The target was a PepSY domain-containing protein from Oceanospirillaceae, possibly a single domain of it, with the sequence: MKALLLSALLTISAFSGTVQAHGDHGAISESGAMNIATRVVQKMTLRDYGYTAGQLDTSWQSIGKDQVVLKESGENFYVVEVTKSGSDEKVYVKVLLDGSISDVSKVYPF

The starting binder was a helical miniprotein of 66 residues: QSLKEFYEEFKEILKGYPENVRKKAKSIYENGDFEGLFEYGLYILDLEDNEEKKKELMKIYEKYRQ

Structure prediction before any mutation:
């Protein structure tokens, strides 16, 4: 019975997809956090959203997958590192598990 | 020719956007890249979910494409 319960727990962990199907759109994956971070960095080229990094220039609009790295995976958040095209300059996006953005900063750690 | 006329109307669609965005669009225009200019406009308008201006941009694109 305990081995079946452990297998059920592992199956339940694999059932993260089923929990996703139940509309847990606020519980994002690592790749989901990286996609959200990319989009918010691109949006920050258009307006100042009040994040620590301020408004970004248009060089932040061209972001390939090799420019986006998961920097930290915390208990209740991800930190995504986004590198500017043709540069070593970086911004750090703290993404909460519900997909909301805590802050965007040029300084890490927060 | 058609690119120039498209760009004149394109500028009006993006009038409210920041100077760095408008300068990038101007650079694409100066390279003679009609399709790239259209794609950049769509990208910018999509970032703000501006469906009305996206429709306007598609309309002028169809008007001036060869």
């Amino acid at each position: 019975m305990k081995a079946l319960l452990l297998s059920a727990l592992l199956t339940i962990s694999a059932f993260s997809g089923t929990v996703q199907a139940h509309g847990d759109h606020g519980a994002i994956s690592e790749s989901g956090a990286m996609n959200i971070a990319t989009r918010v960095v691109q949006k920050m080229t258009l307006r100042d959203y009040g994040y620590t990094a301020g408004q970004l220039d248009t060089s932040w609009q061209s972001i390939g997958k090799d420019q986006v790295v998961l920097k930290e995976s915390g208990e209740n958040f991800y930190v995504v590192e986004v590198t500017k095209s043709g540069s070593d300059e970086k911004v750090y996006v703290k993404v909460l598990l519900d997909g909301s953005i805590s802050d965007v900063s040029k300084v890490y750690p927060f | 020719q058609s690119l120039k006329e498209f760009y004149e109307e394109f500028k009006e669609i993006l009038k409210g956007y920041p100077e760095n965005v408008r300068k990038k669009a101007k650079s694409i225009y100066e390279n003679g890249d009609f399709e790239g200019l259209f794609e950049y406009g769509l990208y910018i308008l999509d970032l703000e979910d501006n469906e009305e201006k996206k429709k306007e941009l598609m309309k002028i694109y169809e008007k001036y494409r060869q």

The site centred on a target helix bearing Arg39, Gln42 and Leu46, with Arg47, Thr58 and Gln61 nearby. The binder met it mainly through its third helix, supported by the second. All structures and effects on binding described here were computed by a prediction model, and none was measured. Each design mutated the binder and was compared with the parent sequence, the best so far; mutations were retained only when the design ranked higher.

The first design changed asparagine 20 to threonine and tyrosine 40 to serine. Asn20 had rested against target Thr58, and Tyr40 had lain against target Gln61 and hydrogen-bonded to it. The design ranked lower. Thr20 kept its contact, but Ser40, probably too short, lost Gln61, and the binder moved, drawing its Tyr43 out of contact with the target's Gln61 backbone.

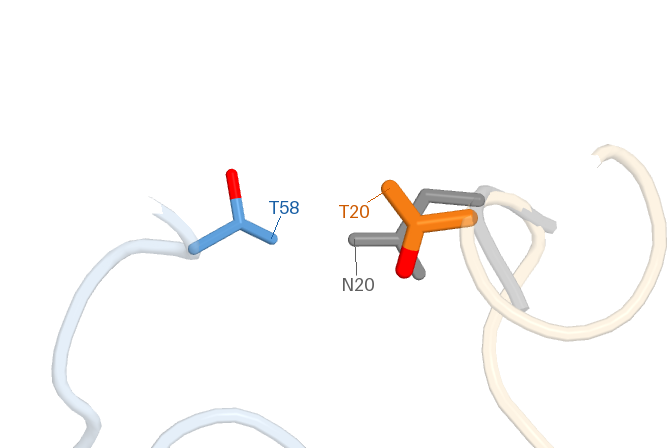
Asparagine 20 to threonine, overlaid near target Thr58, with the old side chain gray, the new one orange and target residues blue. Each close-up shows one of several predicted models, with close polar atoms joined by dashes; a bond that most other predictions lack is treated as absent in the text.

The next design combined glutamate 39 to glutamine, tyrosine 43 to phenylalanine, aspartate 46 to valine and glutamate 48 to aspartate. Glu39 had lacked a stable partner, Tyr43 had hydrogen-bonded to target Gln42 and the Gln61 backbone, Asp46 had paired with target Arg39, and Glu48 had engaged target Leu46 and Arg47. A predicted gain made this the parent sequence. Gln39 reached target Leu5, Phe43 lay against target Ile12 and Gln61, Val46 only grazed target Arg39, and Asp48 preserved its predecessor's contacts. Added nonpolar contact may have outweighed the lost polar bonds, though no single mutation could be credited.

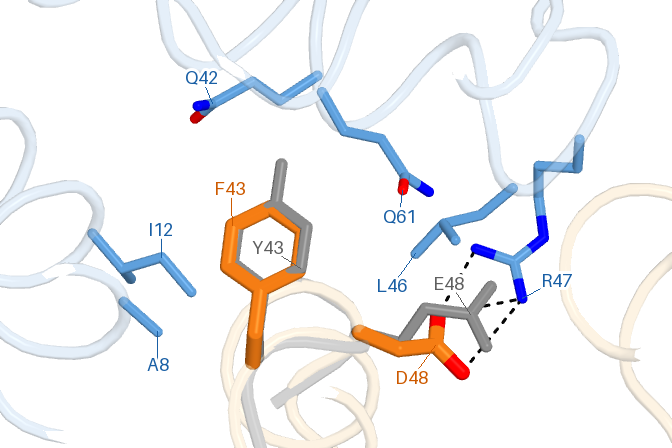
Tyrosine 43 to phenylalanine and glutamate 48 to aspartate, overlaid near target Ile12, Gln42, Leu46, Arg47 and Gln61.

Lysine 24 to valine, phenylalanine 43 to leucine, isoleucine 44 to glutamine and aspartate 49 to glutamate followed. The original residues had contacted, respectively, target Thr58, Ile12 and Gln61, Leu46, and Arg39. The predicted loss was large, and the binder could not be placed reliably. A polar glutamine against target Leu46 was one plausible cause.

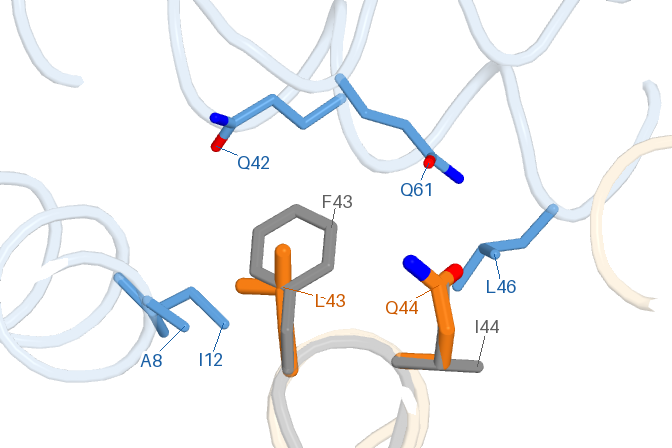
Phenylalanine 43 to leucine and isoleucine 44 to glutamine, overlaid near target Ile12, Gln42, Leu46 and Gln61.

Another design joined asparagine 20 to serine, glutamine 39 to asparagine, tyrosine 40 to arginine and valine 46 to aspartate, at positions facing target Thr58, Leu5, Gln61 and, marginally, Arg39. It ranked far lower, with no dependable arrangement of the complex. Restoring the original Asp46 was evidently not enough to offset the other mutations.

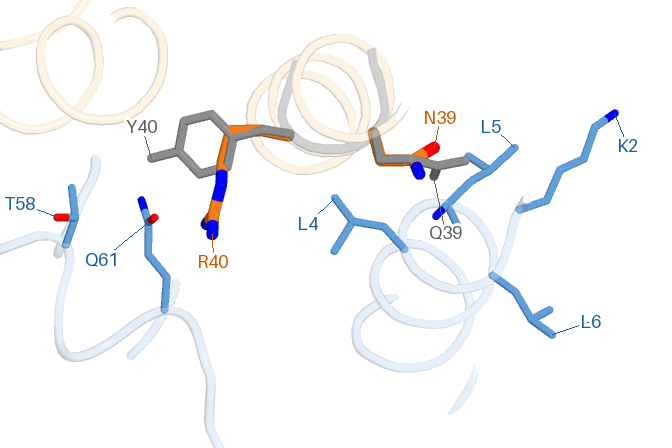
Glutamine 39 to asparagine and tyrosine 40 to arginine, overlaid near target Leu4, Leu5, Thr58 and Gln61.

Asparagine 20 to serine and glutamine 39 to asparagine were then tested as a pair, shortening the side chains that met target Thr58 and Leu5. Again there was a large predicted loss and an uncertain placement. These two mutations therefore sufficed, perhaps because a shorter side chain fell out of reach of its partner.

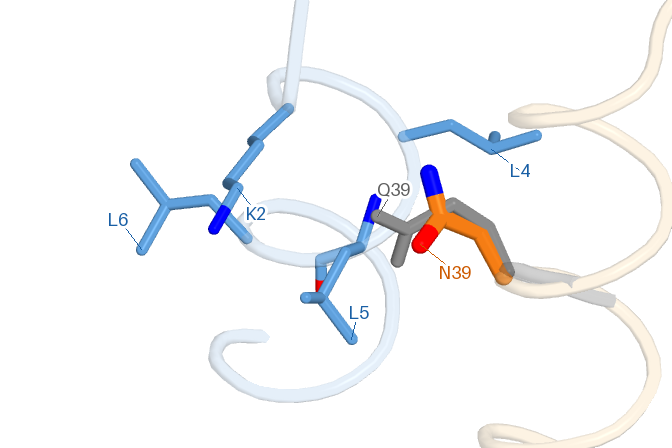
Glutamine 39 to asparagine, overlaid near target Leu4, Leu5 and Leu6.

The third helix next received glycine 36 to methionine, leucine 42 to phenylalanine, phenylalanine 43 to alanine and valine 46 to leucine. Of these, only Phe43 had made firm contact, with target Ile12 and Gln61. This design fell far in rank. The binder settled differently, with Met36 on target Ala3 and Ala43 on target Leu9, contacts that probably could not replace the aromatic ring.

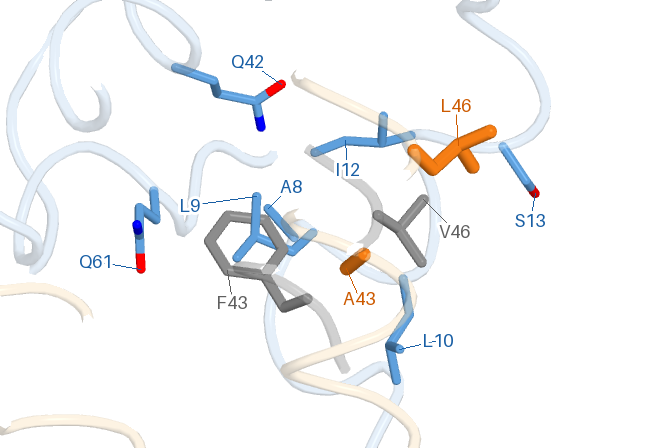
Phenylalanine 43 to alanine and valine 46 to leucine, near target Leu9, Ile12, Gln42 and Gln61.

Valine 21 to serine and valine 46 to tryptophan altered two lightly engaged residues, the first skimming target Thr45, Leu46, Thr58 and Gln61, the second target Arg39. A large predicted loss resulted, leaving no credible complex. Such faint contacts explained little, although lost nonpolar surface or crowding by tryptophan was conceivable.

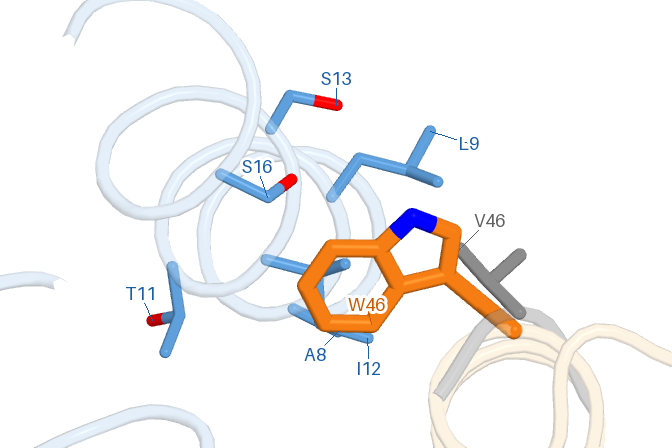
Valine 46 to tryptophan, overlaid near target Leu9, Ile12 and Ser13.

The following design carried glutamate 5 to lysine, lysine 24 to phenylalanine, isoleucine 44 to valine and glutamate 56 to arginine. Lys24 had touched target Thr58 and Ile44 target Leu46, while neither glutamate had a regular partner. It ranked lower. Phe24 met target Leu5, Val44 scarcely reached target Leu46, and binder Asp49 lost its salt bridge to target Arg39. This loosening around the third helix may have been responsible.

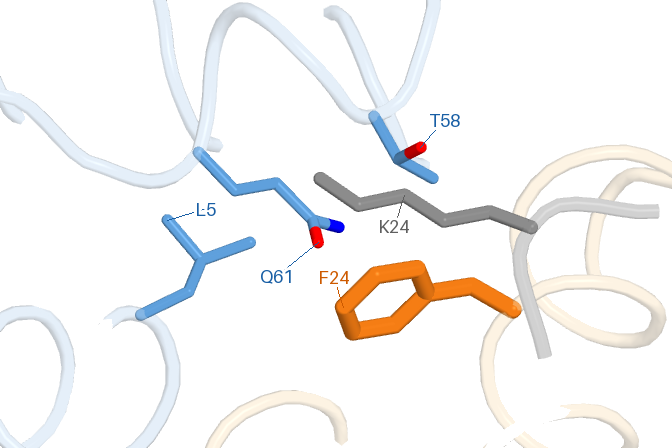
Lysine 24 to phenylalanine, near target Leu5, Thr58 and Gln61.

Valine 21 to lysine was paired with leucine 47 to phenylalanine. Val21 had brushed the surface around target Thr58, whereas Leu47 had nestled among target Gln42, Lys43 and Leu46. The pair ranked far below the parent sequence, and its position on the target was unresolved. Either a charge at position 21 or a rigid ring in the leucine's niche could have been the cause.

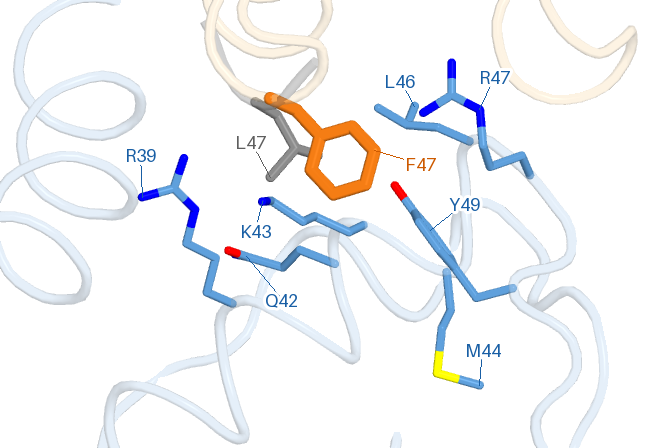
Leucine 47 to phenylalanine, overlaid near target Gln42, Lys43 and Leu46.

Glutamine 1 to serine, at the free terminus, was combined with asparagine 20 to serine, beside target Thr58. The result was a predicted gain, and both mutations were carried forward. Ser20 only skimmed target Asp57 and Thr58, but binder Val21 now rested on Thr58, perhaps given room by its smaller neighbour. Binder Asp49 lost its pairing with target Arg39. Since Ser20 was tolerated here, asparagine at position 39 became the likelier cause of the earlier paired loss.

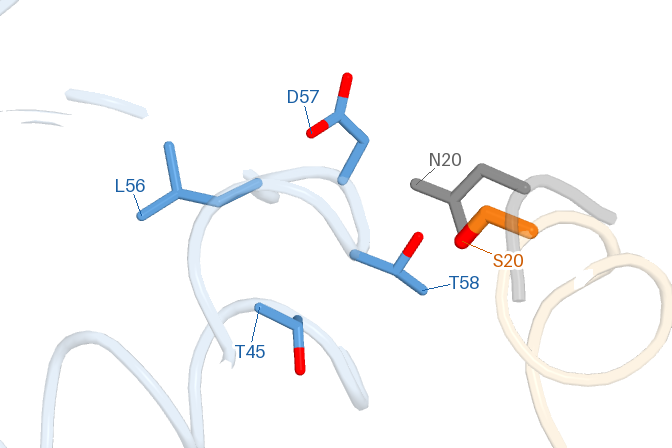
Asparagine 20 to serine, near target Asp57 and Thr58.

Isoleucine 44 to valine and aspartate 49 to glutamate came next. Ile44 had lain against target Leu46, and Asp49 by now formed a salt bridge with target Lys43. The design ranked far lower and yielded no trustworthy complex. Both mutations preserved chemical character, which suggested a sensitivity to side-chain length.

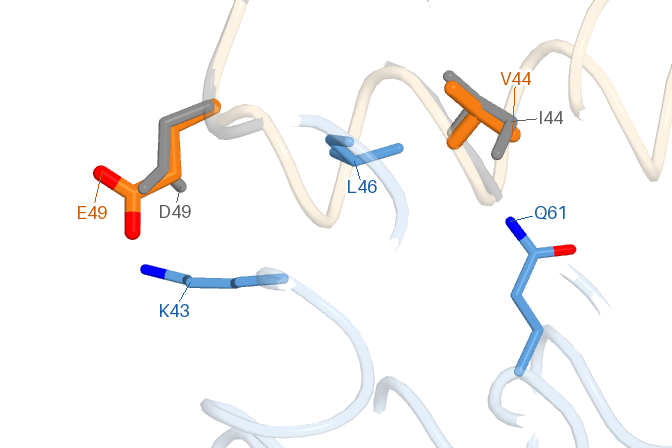
Isoleucine 44 to valine and aspartate 49 to glutamate, overlaid near target Lys43 and Leu46.

Aspartate 49 to glutamate, at the residue paired with target Lys43, was also tried alongside serine 2 to asparagine, away from the interface. This design ranked higher and became the parent sequence. Glu49 kept the salt bridge, possibly with an easier reach, and Asn2 gained no partner, so the contacts did not clearly explain the improvement. The comparison did implicate Val44 in the preceding loss.

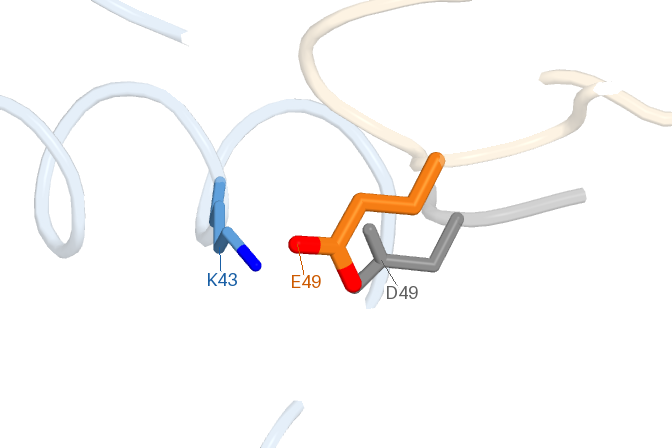
Aspartate 49 to glutamate, near target Lys43.

A further design comprised valine 21 to threonine, tyrosine 40 to serine, phenylalanine 43 to serine and aspartate 48 to tyrosine. These positions had engaged, in order, target Thr58, Gln61, Gln42 and Gln61, and Leu46 and Arg47. The predicted loss was severe, with no reliable placement. Removing both aromatic rings and an acidic partner probably dismantled too much of the interface.

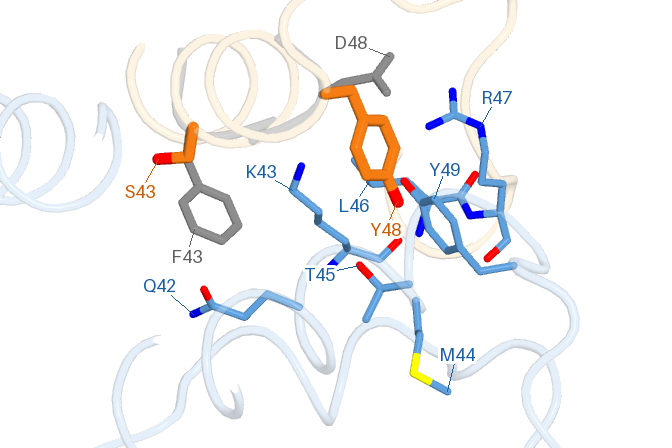
Phenylalanine 43 to serine and aspartate 48 to tyrosine, overlaid near target Gln42, Leu46 and Arg47.

Tyrosine 17 to leucine accompanied aspartate 48 to glutamine. Tyr17 had lightly touched target Leu46 and Arg47, while Asp48 had rested on the former and formed a salt bridge with the latter. The rank dropped steeply, and the binding mode was left in doubt. Neutral glutamine could not keep a salt bridge, a likely contributor, though the tyrosine may also have mattered.

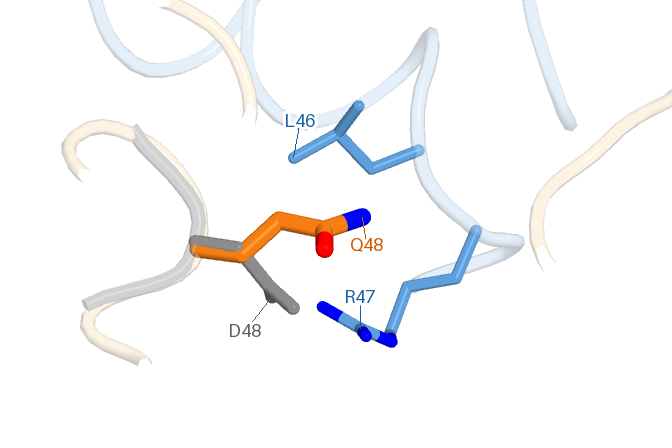
Aspartate 48 to glutamine, overlaid near target Leu46 and Arg47.

Phenylalanine 43 to leucine and leucine 47 to threonine reduced two central side chains, the first lying on target Gln42 and Gln61, the second on target Gln42, Lys43 and Leu46. A large predicted loss followed. Thr47 kept the same neighbours, but Leu43 hardly reached target Gln61, and binder Val21 left target Thr58. Smaller residues presumably filled the interface less well, and a new salt bridge from binder Glu49 to target Arg39 did not compensate.

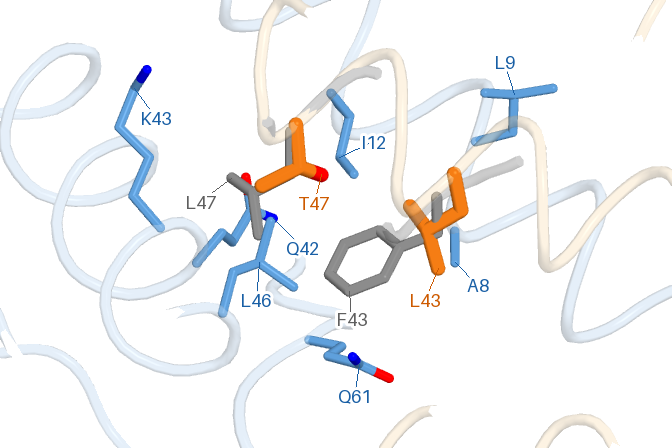
Leucine 47 to threonine and phenylalanine 43 to leucine, near target Gln42, Lys43, Leu46 and Gln61.

Lysine 24 to leucine, isoleucine 44 to valine, valine 46 to lysine and glutamate 56 to arginine were introduced together. Lys24 had contacted target Thr58 and Ile44 target Leu46; the others had no lasting contact. The rank was essentially unchanged, and the parent sequence stood. The binder repositioned, with Leu24 and Val44 keeping those partners. Any cost of Val44 thus appeared to depend on its context.

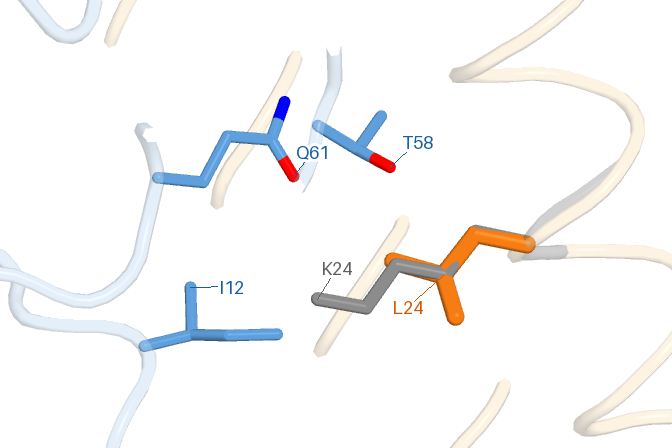
Lysine 24 to leucine, overlaid near target Ile12, Thr58 and Gln61.

Leucine 47 to lysine was combined with tyrosine 61 to phenylalanine. Leu47 had sat among target Gln42, Lys43 and Leu46, and binder Tyr61 lay outside the interface. The design ranked far lower, without a convincing complex. A positive charge in a largely nonpolar niche beside target Lys43 was the likelier explanation.

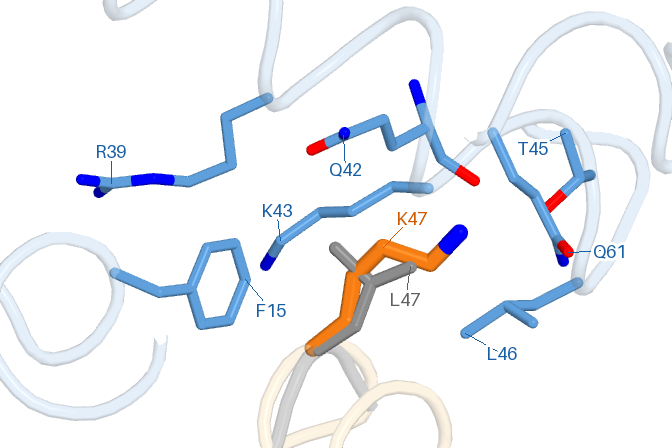
Leucine 47 to lysine, overlaid near target Arg39, Gln42, Lys43 and Leu46.

The best design overall was the one that added Asn2 and Glu49, and it also retained Ser1, Ser20, Gln39, Phe43, Val46 and Asp48. It ranked far above the start, with a confidently predicted interface and the sequence: SNLKEFYEEFKEILKGYPESVRKKAKSIYENGDFEGLFQYGLFILVLDENEEKKKELMKIYEKYRQ

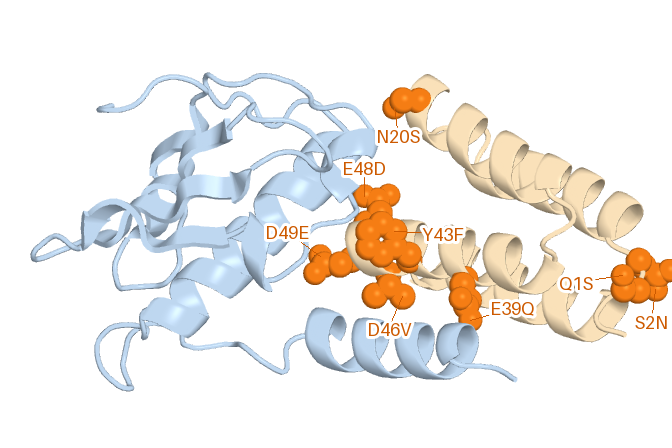
The final complex, with the target pale blue, the binder pale orange and side chains that differ from the start as orange spheres.

Taken together, the predictions favored a nonpolar centre with acidic residues at its edge. Binder Pro18, Ile44 and Leu47 covered target Leu46, while the rings of binder Tyr40 and Phe43 lay against target Gln61, the tyrosine adding a hydrogen bond. Binder Asp48 and Glu49 paired with target Arg47 and Lys43. At the margins, the preferred design placed Val21, next to a small Ser20, and Lys24 against target Thr58, and a full-length Gln39 against target Leu4 and Leu5.

The predictions disfavored designs that gave up either aromatic ring, shortened Gln39, removed the charge at position 48, made Val21 polar, or replaced Leu47 with an aromatic, smaller or charged residue. Valine was an unreliable substitute for Ile44, whereas positions 24 and 46 showed some tolerance. Because every design carried several mutations, these preferences remained inferences about predicted binding.